# Mutational analysis of a minibinder against a Bro-N domain-containing protein

The target was a Bro-N domain-containing protein from Bacteroidaceae, or possibly one domain of it.

Target sequence: MYEQKQKVVNHPLFGEIQVSQGEKGNTLYRAATVAERIGISDYKSYVGKTIKSYSIKIPKVNGLGYTTKMPIKFVDEDGIRSMLLIVCEQKIHRAMKDYKTQLTKL

The starting design was a three-helix minibinder of 71 residues.

Starting sequence: MLSERDIAILREIAEDVRRFSRHFKNPEIKADFAVLLDLIERPLGEPERDALDVFEEILAEMRELRRRRSR

Structure prediction before any mutation:
Amino acid sequence: MYEQKQKVVNHPLFGEIQVSQGEKGNTLYRAATVAERIGISDYKSYVGKTIKSYSIKIPKVNGLGYTTKMPIKFVDEDGIRSMLLIVCEQKIHRAMKDYKTQLTKL
Amino acid sequence: MLSERDIAILREIAEDVRRFSRHFKNPEIKADFAVLLDLIERPLGEPERDALDVFEEILAEMRELRRRRSR
Repeated sequence: MYEQKQKVVNHPLFGEIQVSQGEKGNTLYRAATVAERIGISDYKSYVGKTIKSYSIKIPKVNGLGYTTKMPIKFVDEDGIRSMLLIVCEQKIHRAMKDYKTQLTKL
Repeated sequence: MLSERDIAILREIAEDVRRFSRHFKNPEIKADFAVLLDLIERPLGEPERDALDVFEEILAEMRELRRRRSR
């Protein structure tokens, strides 16, 4: 099995972010970093469920000096689209909740 | 009626959508966001509209966009 190539790039929106290449030659982006930079709450309730994720095992040297492979979740461009929509929905829901609260005080 | 706070929230969301839309490569994703932007920004010129009606219309479109997968 060939190791998948990963690298860190500077993205204009996400800053330093780990990317990988998908099976179709498309770019995959580390989901946790996208979520942090977009500001999405509880991204794990979406990524891997309603948003397709790609688990990529990445070699990491542990504290004992042994190399292990940790599964890291990545998303494609369509996943980023869905995550942006979610954060916008969350902002609107907060506005509606505040609006209804103000109305009940009248 | 849309309060100044409601208007500010809509402008913030529209700016976020614009900022992110510029960096998508897929034209179908860009088109989806263009439709959404029109829906968010049109009420800014119609402040007499009911705020909850406006918000519910935008949420309905967002839910529809999330249900559909871009190609």

The site lay mainly along the target's helical stretch from Glu77 to Lys100, with an additional loop patch around Pro12 and Leu13. All structures and binding outcomes described here were computed, not measured. Each design was made from, and compared with, the current lead, initially the starting design. Residues belong to the binder unless identified as the target's.

## 1. Ile58Tyr and Leu65Asp

Ile58Tyr with Leu65Asp, both in helix 3, left the ranking about the same. Tyr58 kept the contact with target Ile92 and added target Cys88, while Met62 lost both. Asp65 exchanged packing on target Leu85 and a backbone hydrogen bond to target Arg81 for a salt bridge with that arginine. Gains and losses may have cancelled.

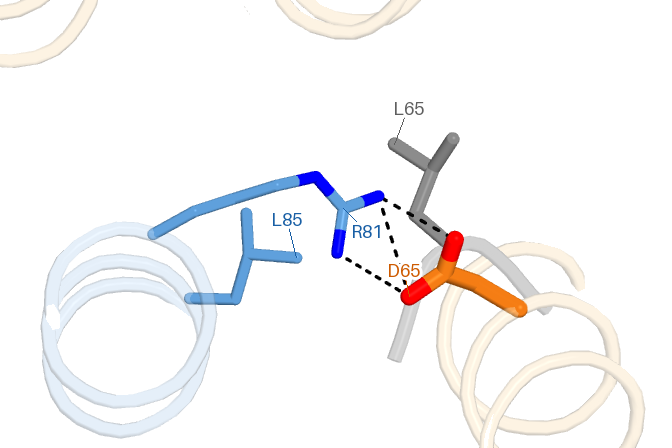
Leu65Asp beside target Arg81 and Leu85, with the old side chain gray, the new one orange and target residues blue. These views use one predicted model apiece and draw its polar contacts as dashes; the text follows the consensus of the predictions, so the two can differ.

## 2. Glu12Ser

Glu12Ser, in helix 1, had little effect on predicted binding. The salt bridge to target Lys91 disappeared, and the short serine only grazed it. Asp16 also paired with this lysine, perhaps making one partner dispensable.

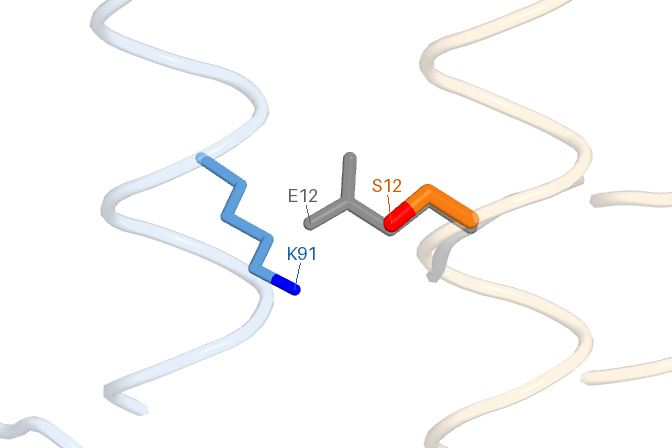
Glu12Ser with target Lys91.

## 3. Met62Lys

Met62Lys, in helix 3, ranked worse. Methionine had packed against target Cys88, Glu89 and Ile92. Lysine formed a salt bridge with the glutamate and reached target Leu85, but left the other two residues. An ion pair probably could not compensate for placing charge in a largely nonpolar patch.

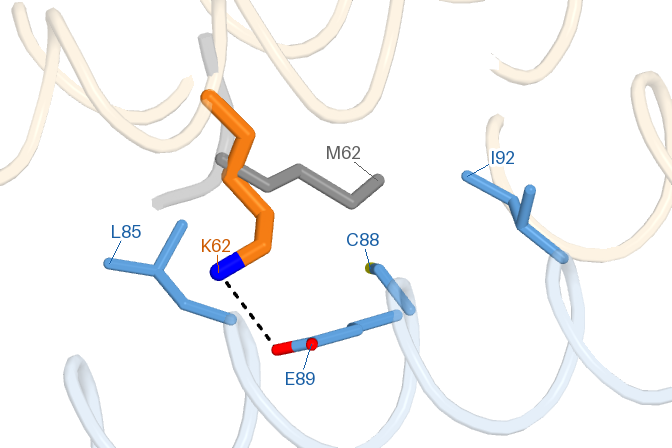
Met62Lys among target Leu85, Cys88, Glu89 and Ile92.

## 4. Phe24Tyr and Ser70Ala

With Phe24Tyr and Ser70Ala, the modelled interface deteriorated. In the loop after helix 1, the ring at position 24 stayed against target Glu77 and Arg81, traded target Ile80 for Leu84, and gained a hydrogen bond to the arginine's backbone. Near the C-terminus, Ala70 lost serine's hydrogen bonds to target Asp78 and Arg81. Either mutation could have been responsible.

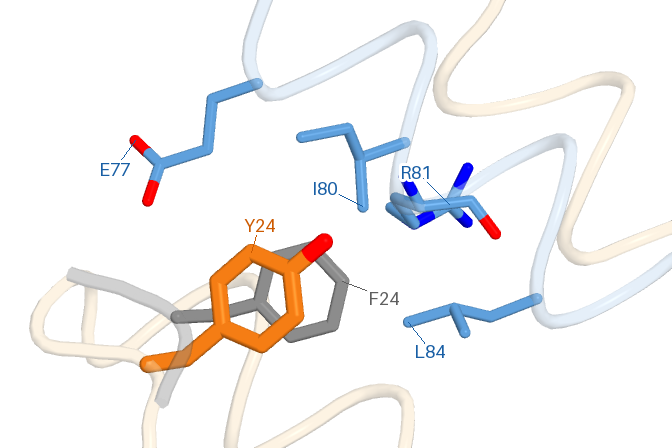
Phe24Tyr with target Glu77, Ile80, Arg81 and Leu84.

## 5. Ile29Leu

The helix 2 mutation Ile29Leu ranked level with the current lead. Both isomers rested against target Glu77 and Arg81, suggesting that the exact branching mattered little.

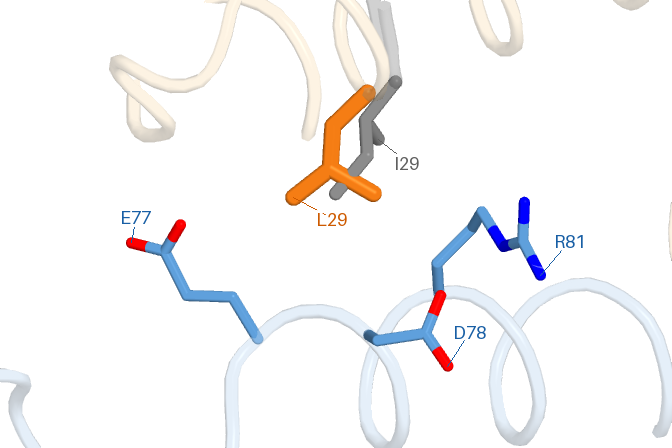
Ile29Leu near target Glu77, Asp78 and Arg81.

## 6. Asp6Asn and Arg66Tyr

Combining Asp6Asn and Arg66Tyr produced no clear change. Position 6, in helix 1, remained at the fringe of target Tyr99. In helix 3, Tyr66 retained packing against target Leu85, Ile86 and Glu89. Its hydrogen bonds to that glutamate and the leucine's backbone may have substituted for arginine's salt bridge with the glutamate.

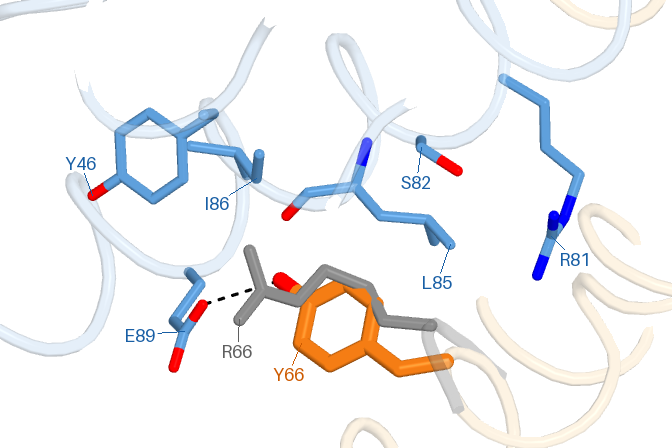
Arg66Tyr with target residues including Leu85, Ile86 and Glu89.

## 7. Leu65Tyr

The Leu65Tyr design was predicted to bind more weakly. Tyrosine still touched target Leu85 but lost the backbone hydrogen bond to target Arg81, and packing by neighbouring residues shifted. Design 1 had also lost that bond without penalty, so the ring's bulk, or the absence of a replacement salt bridge, may have mattered.

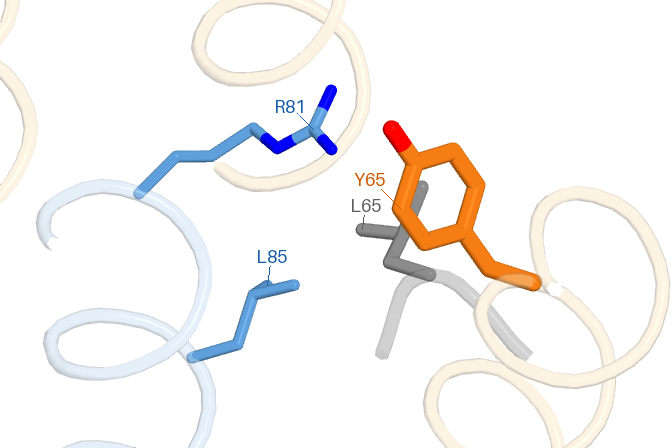
Leu65Tyr beside target Arg81 and Leu85.

## 8. Met62Ile

Met62Ile ranked better and became the current lead. Isoleucine kept target Cys88 and Glu89 and exchanged target Ile92 for Leu85, while neighbouring Arg63 gained a salt bridge with the glutamate. Together with the lysine result, this suggested that the patch suited a nonpolar side chain, particularly a compact, branched one.

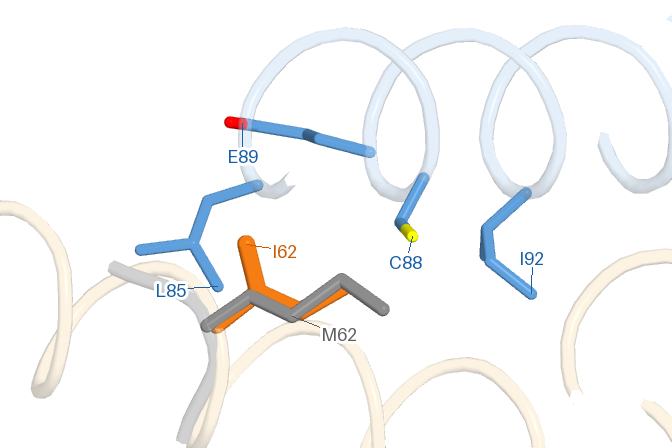
Met62Ile among target Leu85, Cys88, Glu89 and Ile92.

## 9. Arg5Leu

Predicted binding was essentially unchanged by Arg5Leu, early in helix 1. The salt bridge to target Asp98 vanished, and leucine found no consistent partner. Ion pairs at an interface's edge often contribute little because water competes for both charges.

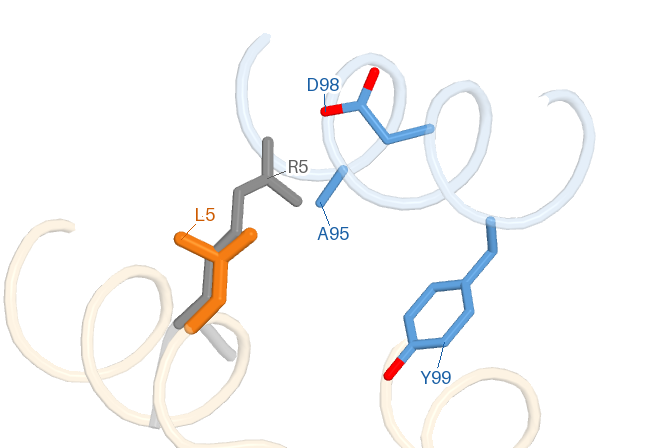
Arg5Leu near target Ala95, Asp98 and Tyr99.

## 10. Lys25Thr

Lys25Thr, in the first loop, ranked about the same. Threonine preserved the backbone hydrogen bond to target Glu77 and added a second hydrogen bond to it. The extra bond may simply have replaced one with water.

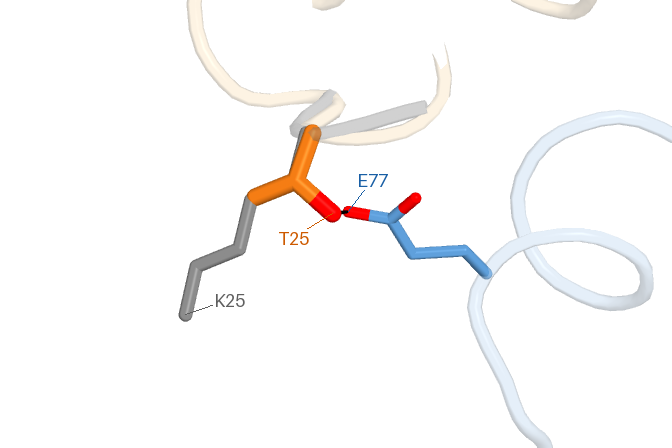
Lys25Thr with target Glu77.

## 11. Leu52Phe

Leu52Phe, near the start of helix 3, made no appreciable difference. Leucine had contacted target Met96 and Tyr99, whereas phenylalanine contacted target Tyr99 and Lys100. The larger side chain thus relocated the packing without evident benefit.

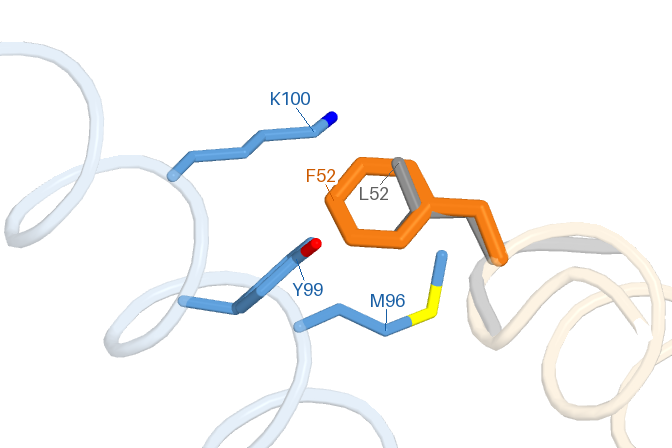
Leu52Phe beside target Met96, Tyr99 and Lys100.

## 12. Phe20Val and Ser70Phe

Phe20Val with Ser70Phe ranked alongside the current lead. In helix 1, the smaller Val20 kept target Leu13 and Leu84 but no longer reached target Phe14 or Ile38, and His23 gained a contact with target His11. Ser70 had no persistent contact in the current lead, while Phe70 lay against target Asp78 and Arg81. Asp32 lost its salt bridge to that arginine, possibly offsetting any gain.

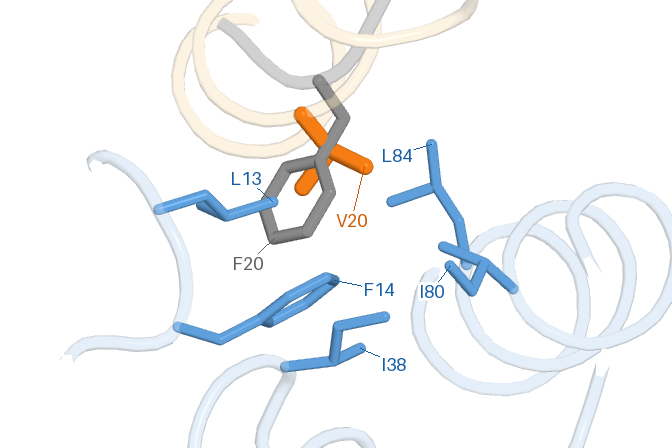
Phe20Val with target Leu13, Phe14, Ile38, Ile80 and Leu84.

## 13. Leu52Asp

Leu52Asp also left the ranking essentially unchanged. Aspartate gave up the packing on target Met96 and Tyr99 and made no lasting contact of its own. Tolerance of both a ring and a charge implied that position 52 contributed little.

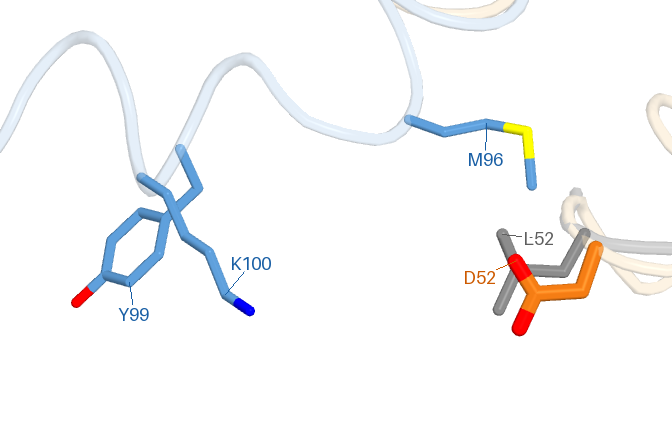
Leu52Asp near target Met96, Tyr99 and Lys100.

## 14. Phe20Val and Ala51Pro

The modelled interface improved with Phe20Val and Ala51Pro, and this design became the current lead. Val20 again kept target Leu13 and Leu84 while losing target Phe14 and Ile38, and His23 again reached target His11. Pro51 packed against target Tyr99, which alanine had not consistently touched in the preceding lead. Proline often suits a helix's first turn and may have steadied helix 3. Neither mutation was tested alone, however, so their contributions remained unresolved.

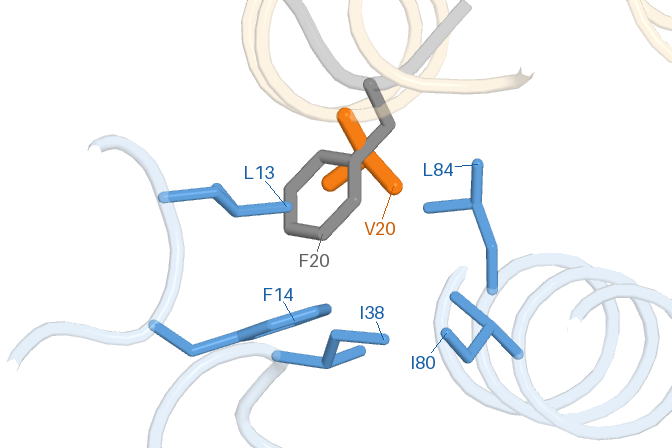
Phe20Val among target Leu13, Phe14, Ile38, Ile80 and Leu84.

## 15. Ile58Val

Ile58Val neither raised nor lowered the ranking appreciably. Valine, one carbon smaller, still reached target Ile92, so the additional carbon appeared unnecessary.

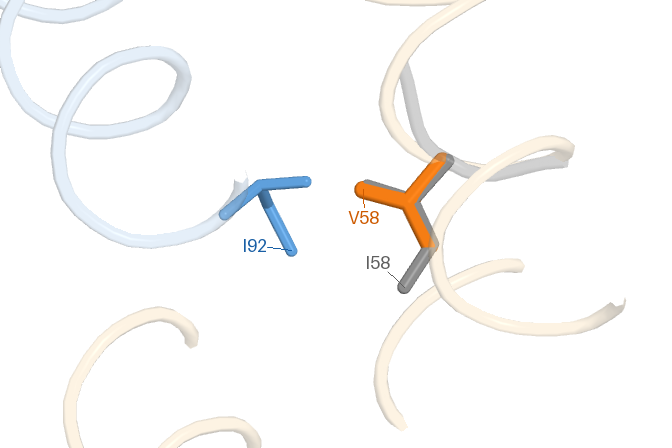
Ile58Val with target Ile92.

## 16. Ile9Val

The Ile9Val design, altered in helix 1, was predicted to bind about as tightly as the current lead. Either branched side chain covered target Ala95, apparently enough for this small nonpolar contact.

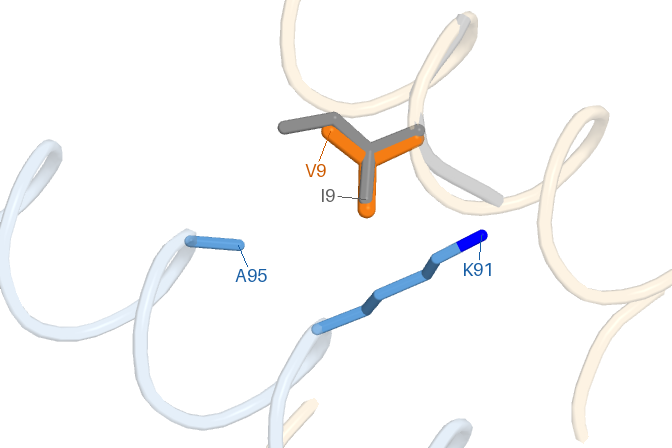
Ile9Val near target Lys91 and Ala95.

## 17. Asp16Arg

Reversing a helix 1 charge with Asp16Arg produced a similar ranking. The salt bridge with target Lys91 gave way to two positive charges in proximity. Arginine also packed on target Val87 and hydrogen-bonded to the backbone of target Ile38, which may have balanced the repulsion.

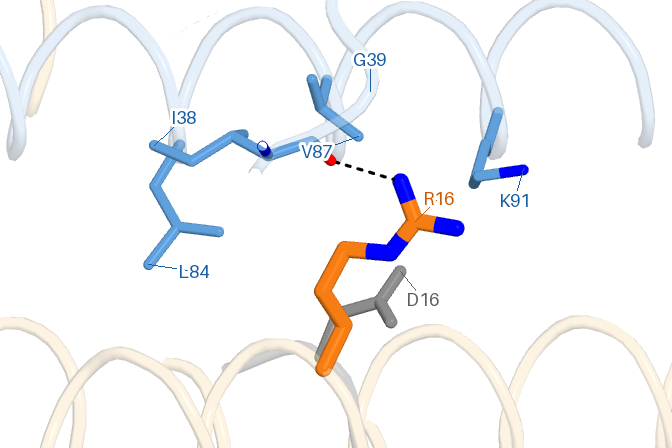
Asp16Arg with target residues including Ile38, Val87 and Lys91.

## 18. Leu59Gly

Leu59Gly, in helix 3, ranked about the same. Leucine had contacted target Glu89, Ile92, His93 and Met96, whereas glycine only brushed the isoleucine. Arg63 also lost its salt bridge to target Glu89 and hydrogen bond to target His93. The contacts did not explain why such losses were tolerated.

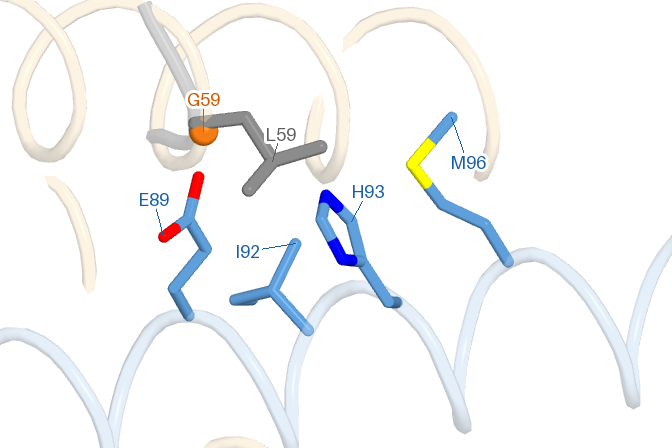
Leu59Gly beside target Glu89, Ile92, His93 and Met96.

## 19. Ile9Val and Lys25Thr

Ile9Val and Lys25Thr together left predicted binding much as it was. Val9 retained target Ala95, and Thr25 again supplemented its backbone hydrogen bond to target Glu77 with a second bond. Two individually neutral mutations thus remained neutral in combination.

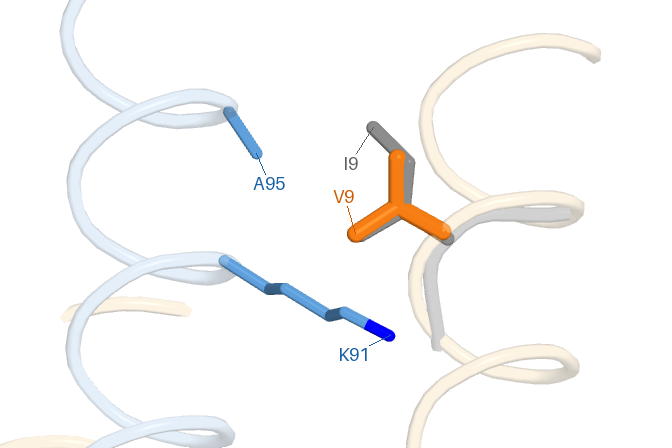
Ile9Val with target Lys91 and Ala95.

## Final design and interface preferences

Design 14 was the best overall, carrying Phe20Val, Ala51Pro and Met62Ile. It ranked far better than the starting design, and its interface was predicted with confidence.

Final sequence: MLSERDIAILREIAEDVRRVSRHFKNPEIKADFAVLLDLIERPLGEPERDPLDVFEEILAEIRELRRRRSR

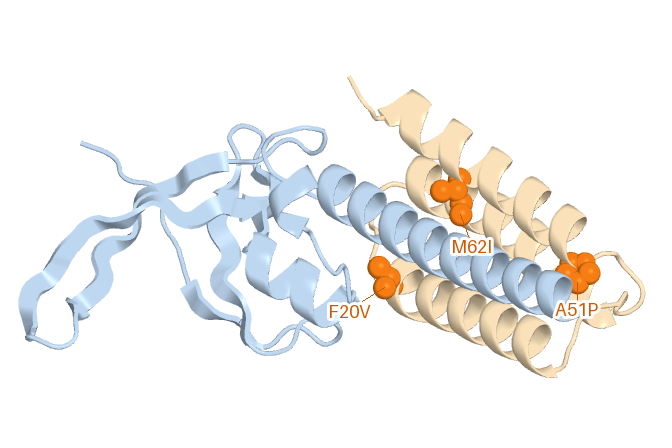
The final complex, with the target pale blue, the binder pale orange and side chains differing from the start as orange spheres.

The predictions favored nonpolar coverage of the target's helical face from Leu84 to Met96. Position 62 gave the clearest evidence: isoleucine against target Leu85 and Cys88 was preferred to methionine, and lysine was disfavored. Leucine was preferred to tyrosine at position 65. Ile13, Phe33 and Phe55 supplied further nonpolar packing, although none was varied. Val20 against target Leu13 and Leu84, and Pro51 against target Tyr99, were favored as a pair.

In the final model, Phe24, Ile29 and Asp32 surrounded target Arg81, and the backbone at positions 25 and 26 bonded to target Glu77. Acidic residues at 12 and 16 faced target Lys91, and arginines at 63 and 66 faced target Glu89, but no single salt bridge tested appeared essential. Positions 5, 9, 52, 58 and 59 tolerated smaller side chains.

Overall, the predictions favored compact hydrophobic residues around target Leu85, with complementary charges at the margins. They argued against lysine at 62, tyrosine at 65, and the combination of Phe24Tyr with Ser70Ala.